Target, CheW-like domain-containing protein from Nitrospira, numbered sequentially: MQLPCELPRLLSDGESEEKTPTGSWKACLVTVGGELFAIDLRHVREVFELDTITPVPGMPASLVGVANVRGTIVPLADLRRSLGVSPSTTPRYAVVVRHDAHQIGLLIDDVPEIRGMLPEDRLDPSGANQTGERALLSGLIQVENRVSGMLEIPALVASVEAATLEVSQSVKA
Starting nanobody (VHH), numbered the same way: QVQLQESGGGLVQPGGSLRLSCAASGSTHRIFQMGWYRQPPGKQREWVATIIGSFYEFYADSVKGRFAISRDNAKNTVYLQMNDLKPEDTAVYYCNARRKHLLSWGQGTQVTVSS

Here is the predicted structure of the unmutated complex.
Amino acid sequence: MQLPCELPRLLSDGESEEKTPTGSWKACLVTVGGELFAIDLRHVREVFELDTITPVPGMPASLVGVANVRGTIVPLADLRRSLGVSPSTTPRYAVVVRHDAHQIGLLIDDVPEIRGMLPEDRLDPSGANQTGERALLSGLIQVENRVSGMLEIPALVASVEAATLEVSQSVKA
Amino acid sequence: QVQLQESGGGLVQPGGSLRLSCAASGSTHRIFQMGWYRQPPGKQREWVATIIGSFYEFYADSVKGRFAISRDNAKNTVYLQMNDLKPEDTAVYYCNARRKHLLSWGQGTQVTVSS
């Protein structure tokens, strides 16, 4: 009796075989101020619970300080104002994201959810029309009955790196 | 909660224009995310456009360049300007709004594009 190769019943262990369709990807779903956003999992390094934040004088308000993440100093960004989200919760976690050689922590409300996604779950892969502000969202995805913006990680990392460099140069004086 | 009422649908010739409105009532201040979906005859409901905050507009490829989503925060109303309409745009159009965990849908407005 052959159950395994085609059949969902064989796949009592076979769901692992179906979880990598062509073009599939994974999203790290986070909430910021109670609103849902997505991060391409390829940018995500780790998540940690906020404890001690070391403020750094001269940083913009969106950069709340730094944290020591297993020996690496990681700047922490609060995106609520930049994303236009009303404050409704206190962030309890940070998700560490990386682009090129640089890492930042993004303040989030709670532990993220990791979801497998299909290519068609990207509703607007070409990006957002935006007026007036730096583009923080790179696209839109569908998650079941929810729609969420995808965070533009390369741009976020670059902007935080630029801000930390300016502060470092200012304090030399 | 939030109740949504669409309006502005109707019969229009190919190449014509319509402007849909969706007014939200029972809301407090700003609804963070509003959007439009449509259900063509005999097909599944499909996404059309979404506006997030005041700055980010997203469009399905099939309508990009022809449709424009906008909102009036003072009236808690989202609009869909539909230009260069085609027979394949014929559908019932639904608006939705998300505020935190609550997703609300309107009852829909019929748009028919026919000679």

Both the complexes and the binding effects described here were computed, by scoring interfaces that a model had generated; nothing was measured.

## Candidate 1: Y56->D

The first candidate carried the substitution Y56->D in CDR2 of the nanobody, and it ranked worse than the parent sequence, here the starting design. In the parent, the binder's Y56 lay against the target's A128, A135 and L137, and its side chain hydrogen-bonded to the backbone of the target's R134 and L136. With D56 the model did not settle on a trustworthy placement, so no replacement contacts can be described. Aspartate is small and charged, and it probably could not stand in for a tyrosine that combined nonpolar contact with hydrogen bonding. The parent sequence was unchanged.

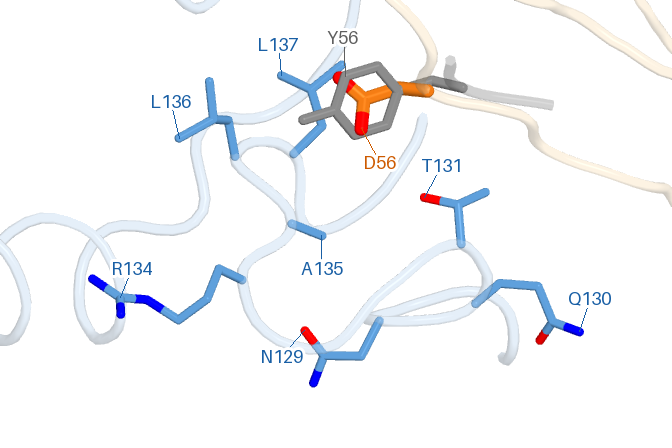
Close-up of Y56->D, with the old side chain in gray, the new one in orange and target residues including A128's neighbors N129 and Q130, and R134 to L137, in blue. Dashes in these pictures mark polar contacts in a single prediction; some don't hold up in repeat predictions, and the text doesn't count them.

## Candidate 2: F32->S

F32->S, in CDR1, was inferior by the score. The parent's F32 sat among four target residues: E35 and F37 on a strand, and G84 and V85 in a loop. Once serine replaced it, the modelled complex was again too uncertain for its contacts to be read. A plausible reason is the loss of a large aromatic side chain, since serine is small and polar and offers little surface to F37 or V85. F32 was kept.

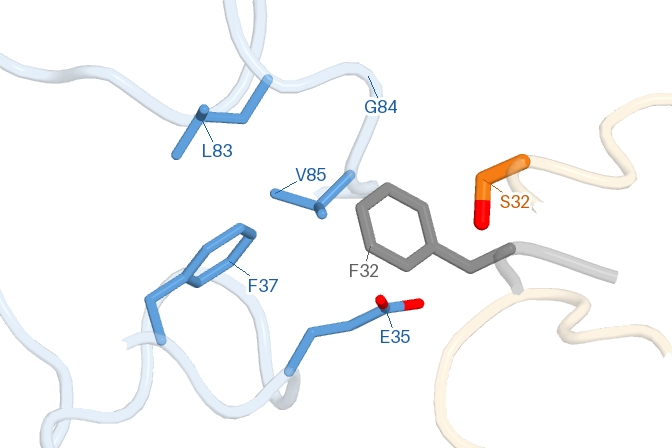
Close-up of F32->S, with the target's E35, F37, L83, G84 and V85.

## Candidate 3: F55->L

Replacing F55 with leucine, also in CDR2, left the predicted binding about level with the parent sequence. The binder's F55 made only loose contact with the target's N129, Q130 and T131, at the margin of the interface. L55 kept a loose contact with T131 alone. Exchanging one nonpolar side chain for another probably mattered little where so little was being touched. The substitution was not carried forward.

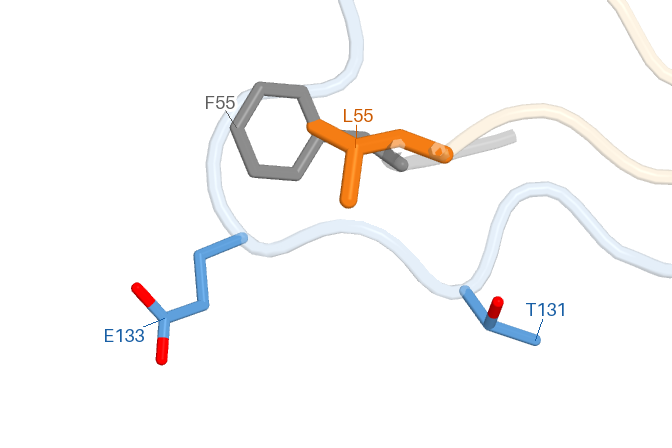
Close-up of F55->L, with the target's T131 and E133.

## Candidate 4: K100->G

The substitution K100->G, in CDR3, brought a large predicted gain over the parent sequence. The lysine had lain only loosely near the target's G34, E35 and S88, without a salt bridge to E35 despite the opposite charges. G100 instead formed a hydrogen bond from its own backbone to E35. Elsewhere, the binder's R30 gained a hydrogen bond and close contact with the target's S86, while the binder's W47 lost its contact with D124. Removing the long side chain may have let the loop's backbone approach E35, although the shifts elsewhere mean that the gain cannot be assigned to that one bond. G100 became part of the parent sequence for the candidates that followed.

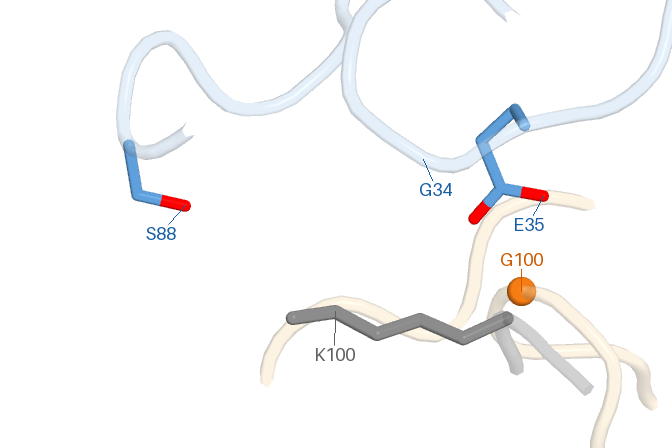
Close-up of K100->G, with the target's G34, E35 and S88.

## Candidate 5: F32->Y

Position 32 was revisited on the G100 background with F32->Y, and the score barely distinguished the result from the parent. Y32 kept all the contacts of F32, with the target's E35, F37, G84 and V85, and its side chain added a hydrogen bond to the backbone of the target's L83. Against that, the binder's R30 lost its hydrogen bond to S86, and the binder's F58 lost contact with G127. Tyrosine preserves the aromatic ring, which may explain why it was tolerated where serine was not. The parent sequence retained F32.

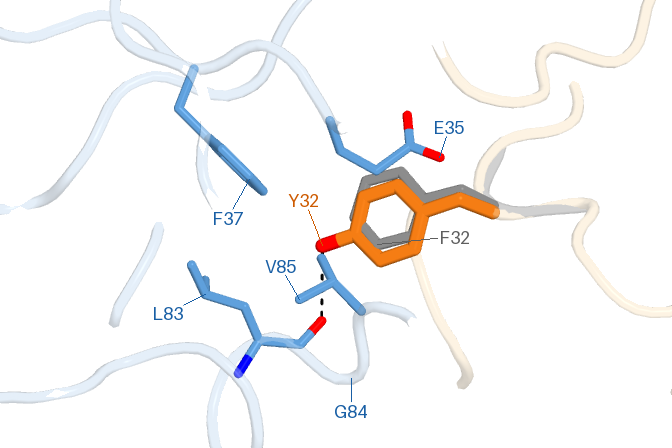
Close-up of F32->Y, with the target's E35, F37, L83, G84 and V85.

## Candidate 6: R98->H

R98->H, in CDR3, was predicted to bind more tightly than the parent sequence. In that parent, the binder's R98 stood close to the target's R146, placing two positive charges near each other. H98 lay against R146 instead. The binder's W47 recovered its contact with D124, while R30 lost both its hydrogen bond and its contact with S86. Relief of the repulsion between like charges is the likeliest explanation, because histidine is largely uncharged at neutral pH. The parent sequence now carried H98 together with G100.

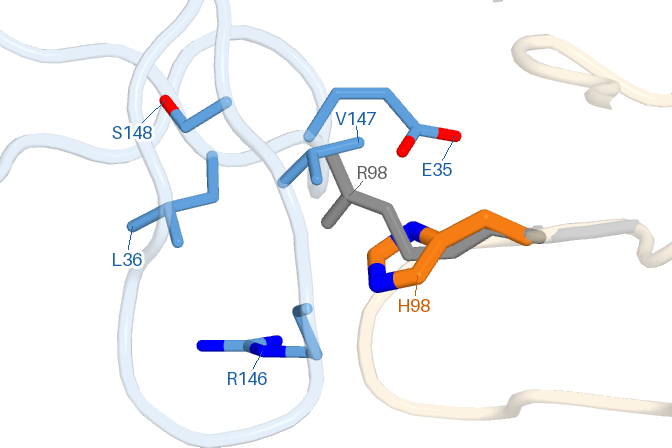
Close-up of R98->H, with the target's E35, L36, R146, V147 and S148.

## Candidate 7: S54->I

For S54->I, in CDR2, the computed effect was negligible. The parent's S54 had no lasting contact with the target, and neither did I54. With nothing nearby to meet, a larger nonpolar side chain had little opportunity to add to the interface. S54 stayed in the parent.

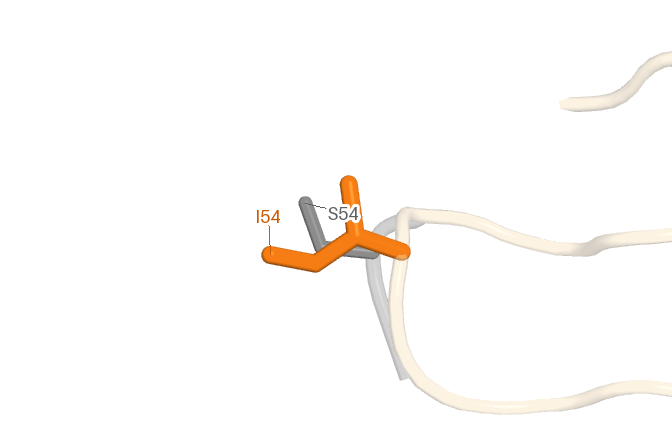
Close-up of S54->I, where no target residue is close enough to be drawn.

## Candidate 8: F58->W

F58->W, in CDR2, was computed to be unfavorable. The parent's F58 was one of the most deeply engaged binder residues, touching the target's D124, G127, A128, L137, G139 and L140. W58 kept D124, L137, G139 and L140 and gained a hydrogen bond to D124, but it lost G127 and A128. Three other binder residues also gave up contacts: F32 with G84, W47 with D124, and Y56 with A128. Tryptophan is bulkier than phenylalanine, and it may have been too large for this site, at a cost that the new hydrogen bond did not repay. F58 was retained.

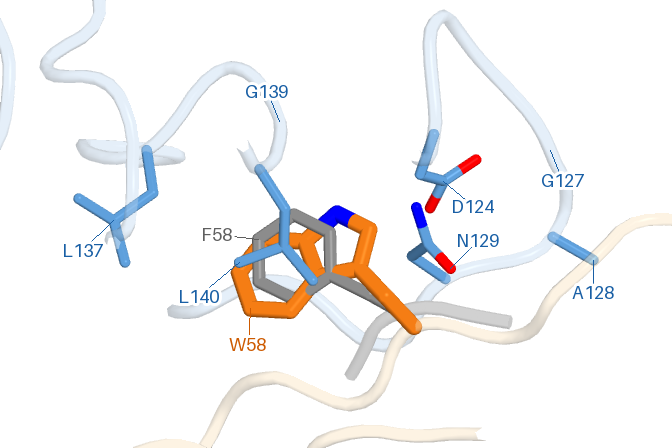
Close-up of F58->W, with the target's D124, G127, A128, N129, L137, G139 and L140.

## Candidate 9: I52->R

The substitution I52->R, in CDR2, ranked worse than the parent sequence. The parent's I52 made a single nonpolar contact, with the target's L137. R52 turned to other partners: its side chain hydrogen-bonded to the backbone of the target's L36 and V147 and lay against S148 and G149. The binder's Y59 also gained contact with N129. In exchange, Q33 lost its hydrogen bond to the backbone of V147, F32 lost G84, and Y56 lost A128. A long, charged side chain seems a poor replacement for a compact nonpolar one beside a leucine, even when it finds hydrogen bonds of its own. I52 remained.

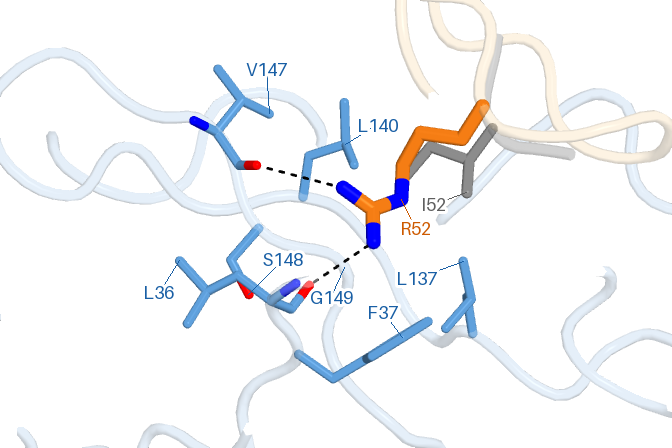
Close-up of I52->R, with the target's L36, F37, L137, L140, V147, S148 and G149.

## Candidate 10: F32->M

With F32->M, the predicted loss relative to the parent sequence was large. M32 still touched the target's E35, F37 and V85, and only the contact with G84 disappeared. So small a change in contacts does not account for so large a drop. Methionine is nonpolar and fairly large but has no ring, so an aromatic side chain may be what this site favors, in keeping with the serine and tyrosine results. F32 was kept once more.

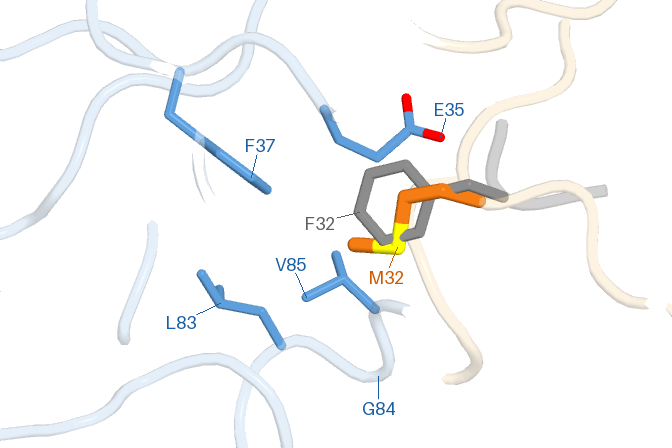
Close-up of F32->M, with the target's E35, F37, L83, G84 and V85.

## Candidate 11: H98->Q

H98->Q, in CDR3, was superior to the parent sequence by the score. H98 had rested against the target's R146. Q98 kept that contact, and its side chain added a hydrogen bond to the backbone of the target's V147. An uncharged, polar side chain can sit beside arginine without repulsion and still hydrogen-bond, which probably suited this position. Q98 replaced H98, so the parent now held Q98 and G100.

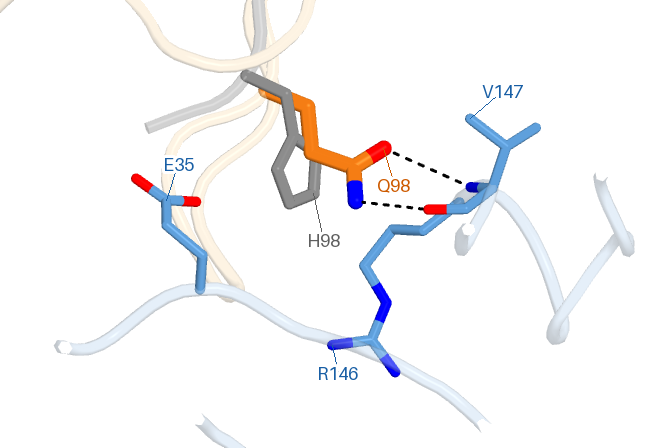
Close-up of H98->Q, with the target's E35, R146 and V147.

## Candidate 12: F55->D

F55->D was nearly neutral by the score, although it exchanged a large aromatic side chain for a small charged one. The parent's F55 still made only loose contact with the target's N129, Q130 and T131, and D55 settled against T131 alone. The position appears too peripheral for the character of its side chain to matter much. F55 was left in place.

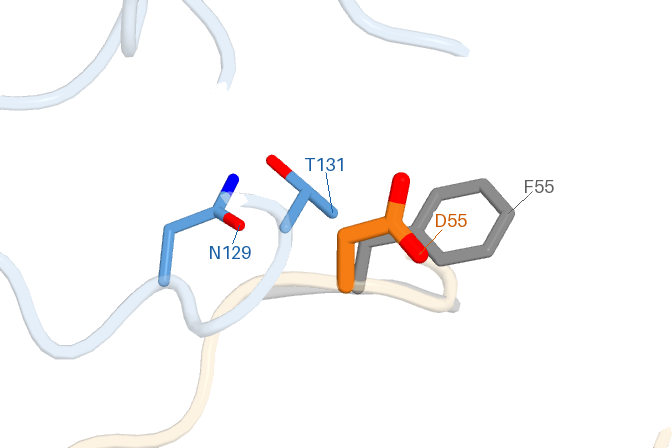
Close-up of F55->D, with the target's N129 and T131.

## Candidate 13: I52->R

I52->R was tried again, this time beside Q98, and it again ranked worse than the parent sequence. The contact between the binder's I52 and the target's L137 was lost, and R52 hydrogen-bonded to the backbone of L36. Around it, Q33 gained contact with the target's V147 and Y56 gained a hydrogen bond to the backbone of R134, but Y56 lost A128. As before, a charged side chain was probably a poor substitute for a nonpolar one facing leucine. The parent sequence stood.

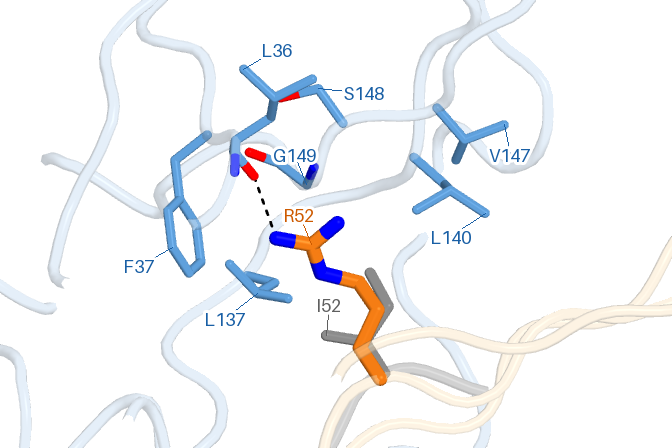
Close-up of I52->R on the later background, with the target's L36, F37, L137, L140, V147, S148 and G149.

## Candidate 14: Y56->D

Y56->D also returned on the newer background, and here its predicted binding was about equal to the parent's. In this parent, Y56 touched the target's A128, Q130 and L137 and hydrogen-bonded to Q130. D56 kept only the contact with L137. The same substitution had ranked worse in the starting design, so its cost depended on the rest of the sequence. The lost contacts would suggest a penalty, and they do not explain why none appeared. Y56 was retained.

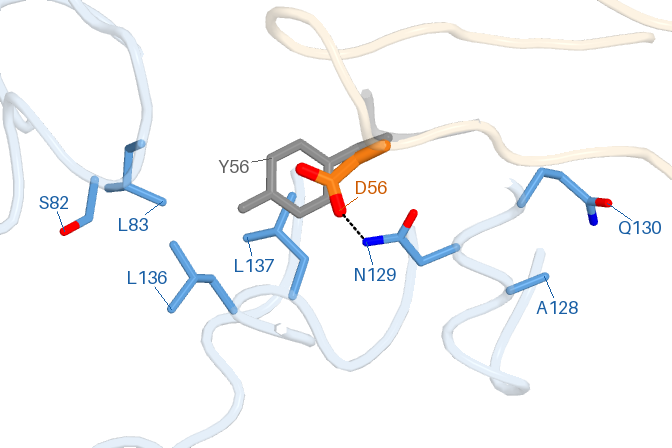
Close-up of Y56->D on the later background, with the target's S82, L83, A128, N129, Q130, L136 and L137.

## Candidate 15: T50->L

T50->L, in CDR2, was predicted to bind more weakly than the parent sequence. T50 had lain against the target's L140. L50 kept that contact and added V147, yet two hydrogen bonds vanished elsewhere: one from the backbone of the binder's Y59 to D124, and one between the binder's H101 and the target's R146. The larger side chain may have disturbed its surroundings, so that more nonpolar contact came at the expense of polar contacts. T50 stayed.

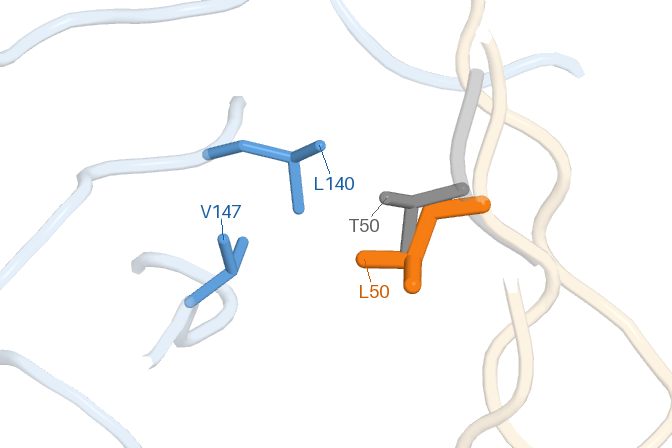
Close-up of T50->L, with the target's L140 and V147.

## Candidate 16: F55->V

F55->V scored about the same as the parent sequence. V55 stayed loosely near the target's N129 and Q130 and no longer reached T131. This fits the leucine and aspartate results, since a side chain with so little contact had little to lose. F55 was kept.

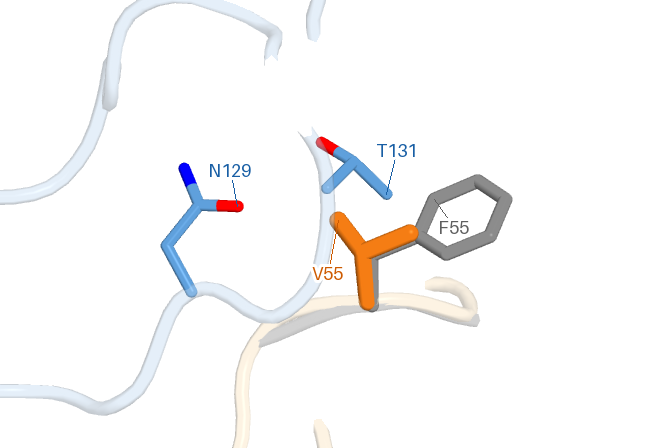
Close-up of F55->V, with the target's N129 and T131.

## Best design

The best design was the parent sequence left after the last candidate. It differed from the starting nanobody by K100->G and by R98->Q, the latter reached through histidine, and it ranked far better than the start.

Final sequence: QVQLQESGGGLVQPGGSLRLSCAASGSTHRIFQMGWYRQPPGKQREWVATIIGSFYEFYADSVKGRFAISRDNAKNTVYLQMNDLKPEDTAVYYCNAQRGHLLSWGQGTQVTVSS

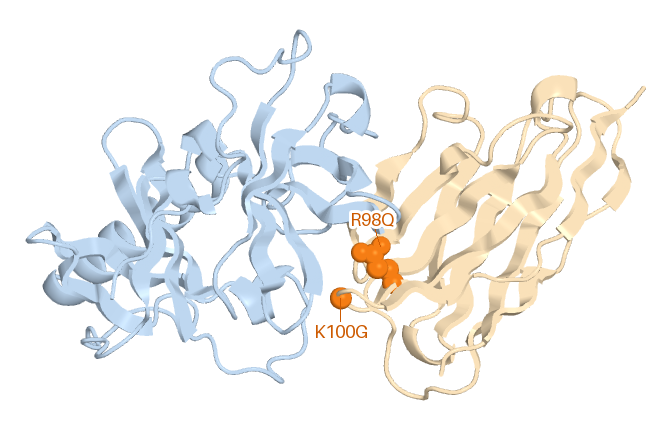
The whole final complex, with the target in pale blue, the binder in pale orange and the side chains that differ from the start as orange spheres.

## What this target favors in a binder

The predictions favored a nanobody that placed nonpolar and aromatic side chains against the target's strands and loops, with uncharged CDR3 residues near R146 and E35.

In CDR1, position 32 called for an aromatic ring against E35, F37, G84 and V85. Phenylalanine and tyrosine scored alike, while serine and methionine ranked lower. In CDR2, position 58 favored phenylalanine over the bulkier tryptophan, and position 52 favored isoleucine near L137, with arginine unfavorable on both backgrounds. Threonine was preferred to leucine at position 50, beside L140. Tyrosine at position 56 made good contacts, but its importance is uncertain, because aspartate was costly in one background and neutral in another.

In CDR3, position 98 favored a side chain without a full positive charge next to R146, and glutamine, which also hydrogen-bonded to the backbone of V147, did best. Glycine at position 100 was strongly preferred to lysine, possibly because it let the backbone reach E35, though no other residue was tried there.

Positions 54 and 55 offered little to gain or lose. The salt bridge between the binder's K64 and the target's D124 was present in the final model, but it was never tested by substitution. The predictions advise against placing positive charge beside R146, putting arginine where I52 meets L137, and adding bulk at positions 50 and 58. They also show that new contacts alone did not ensure a better score: W58, R52 and L50 all gained some and still ranked worse.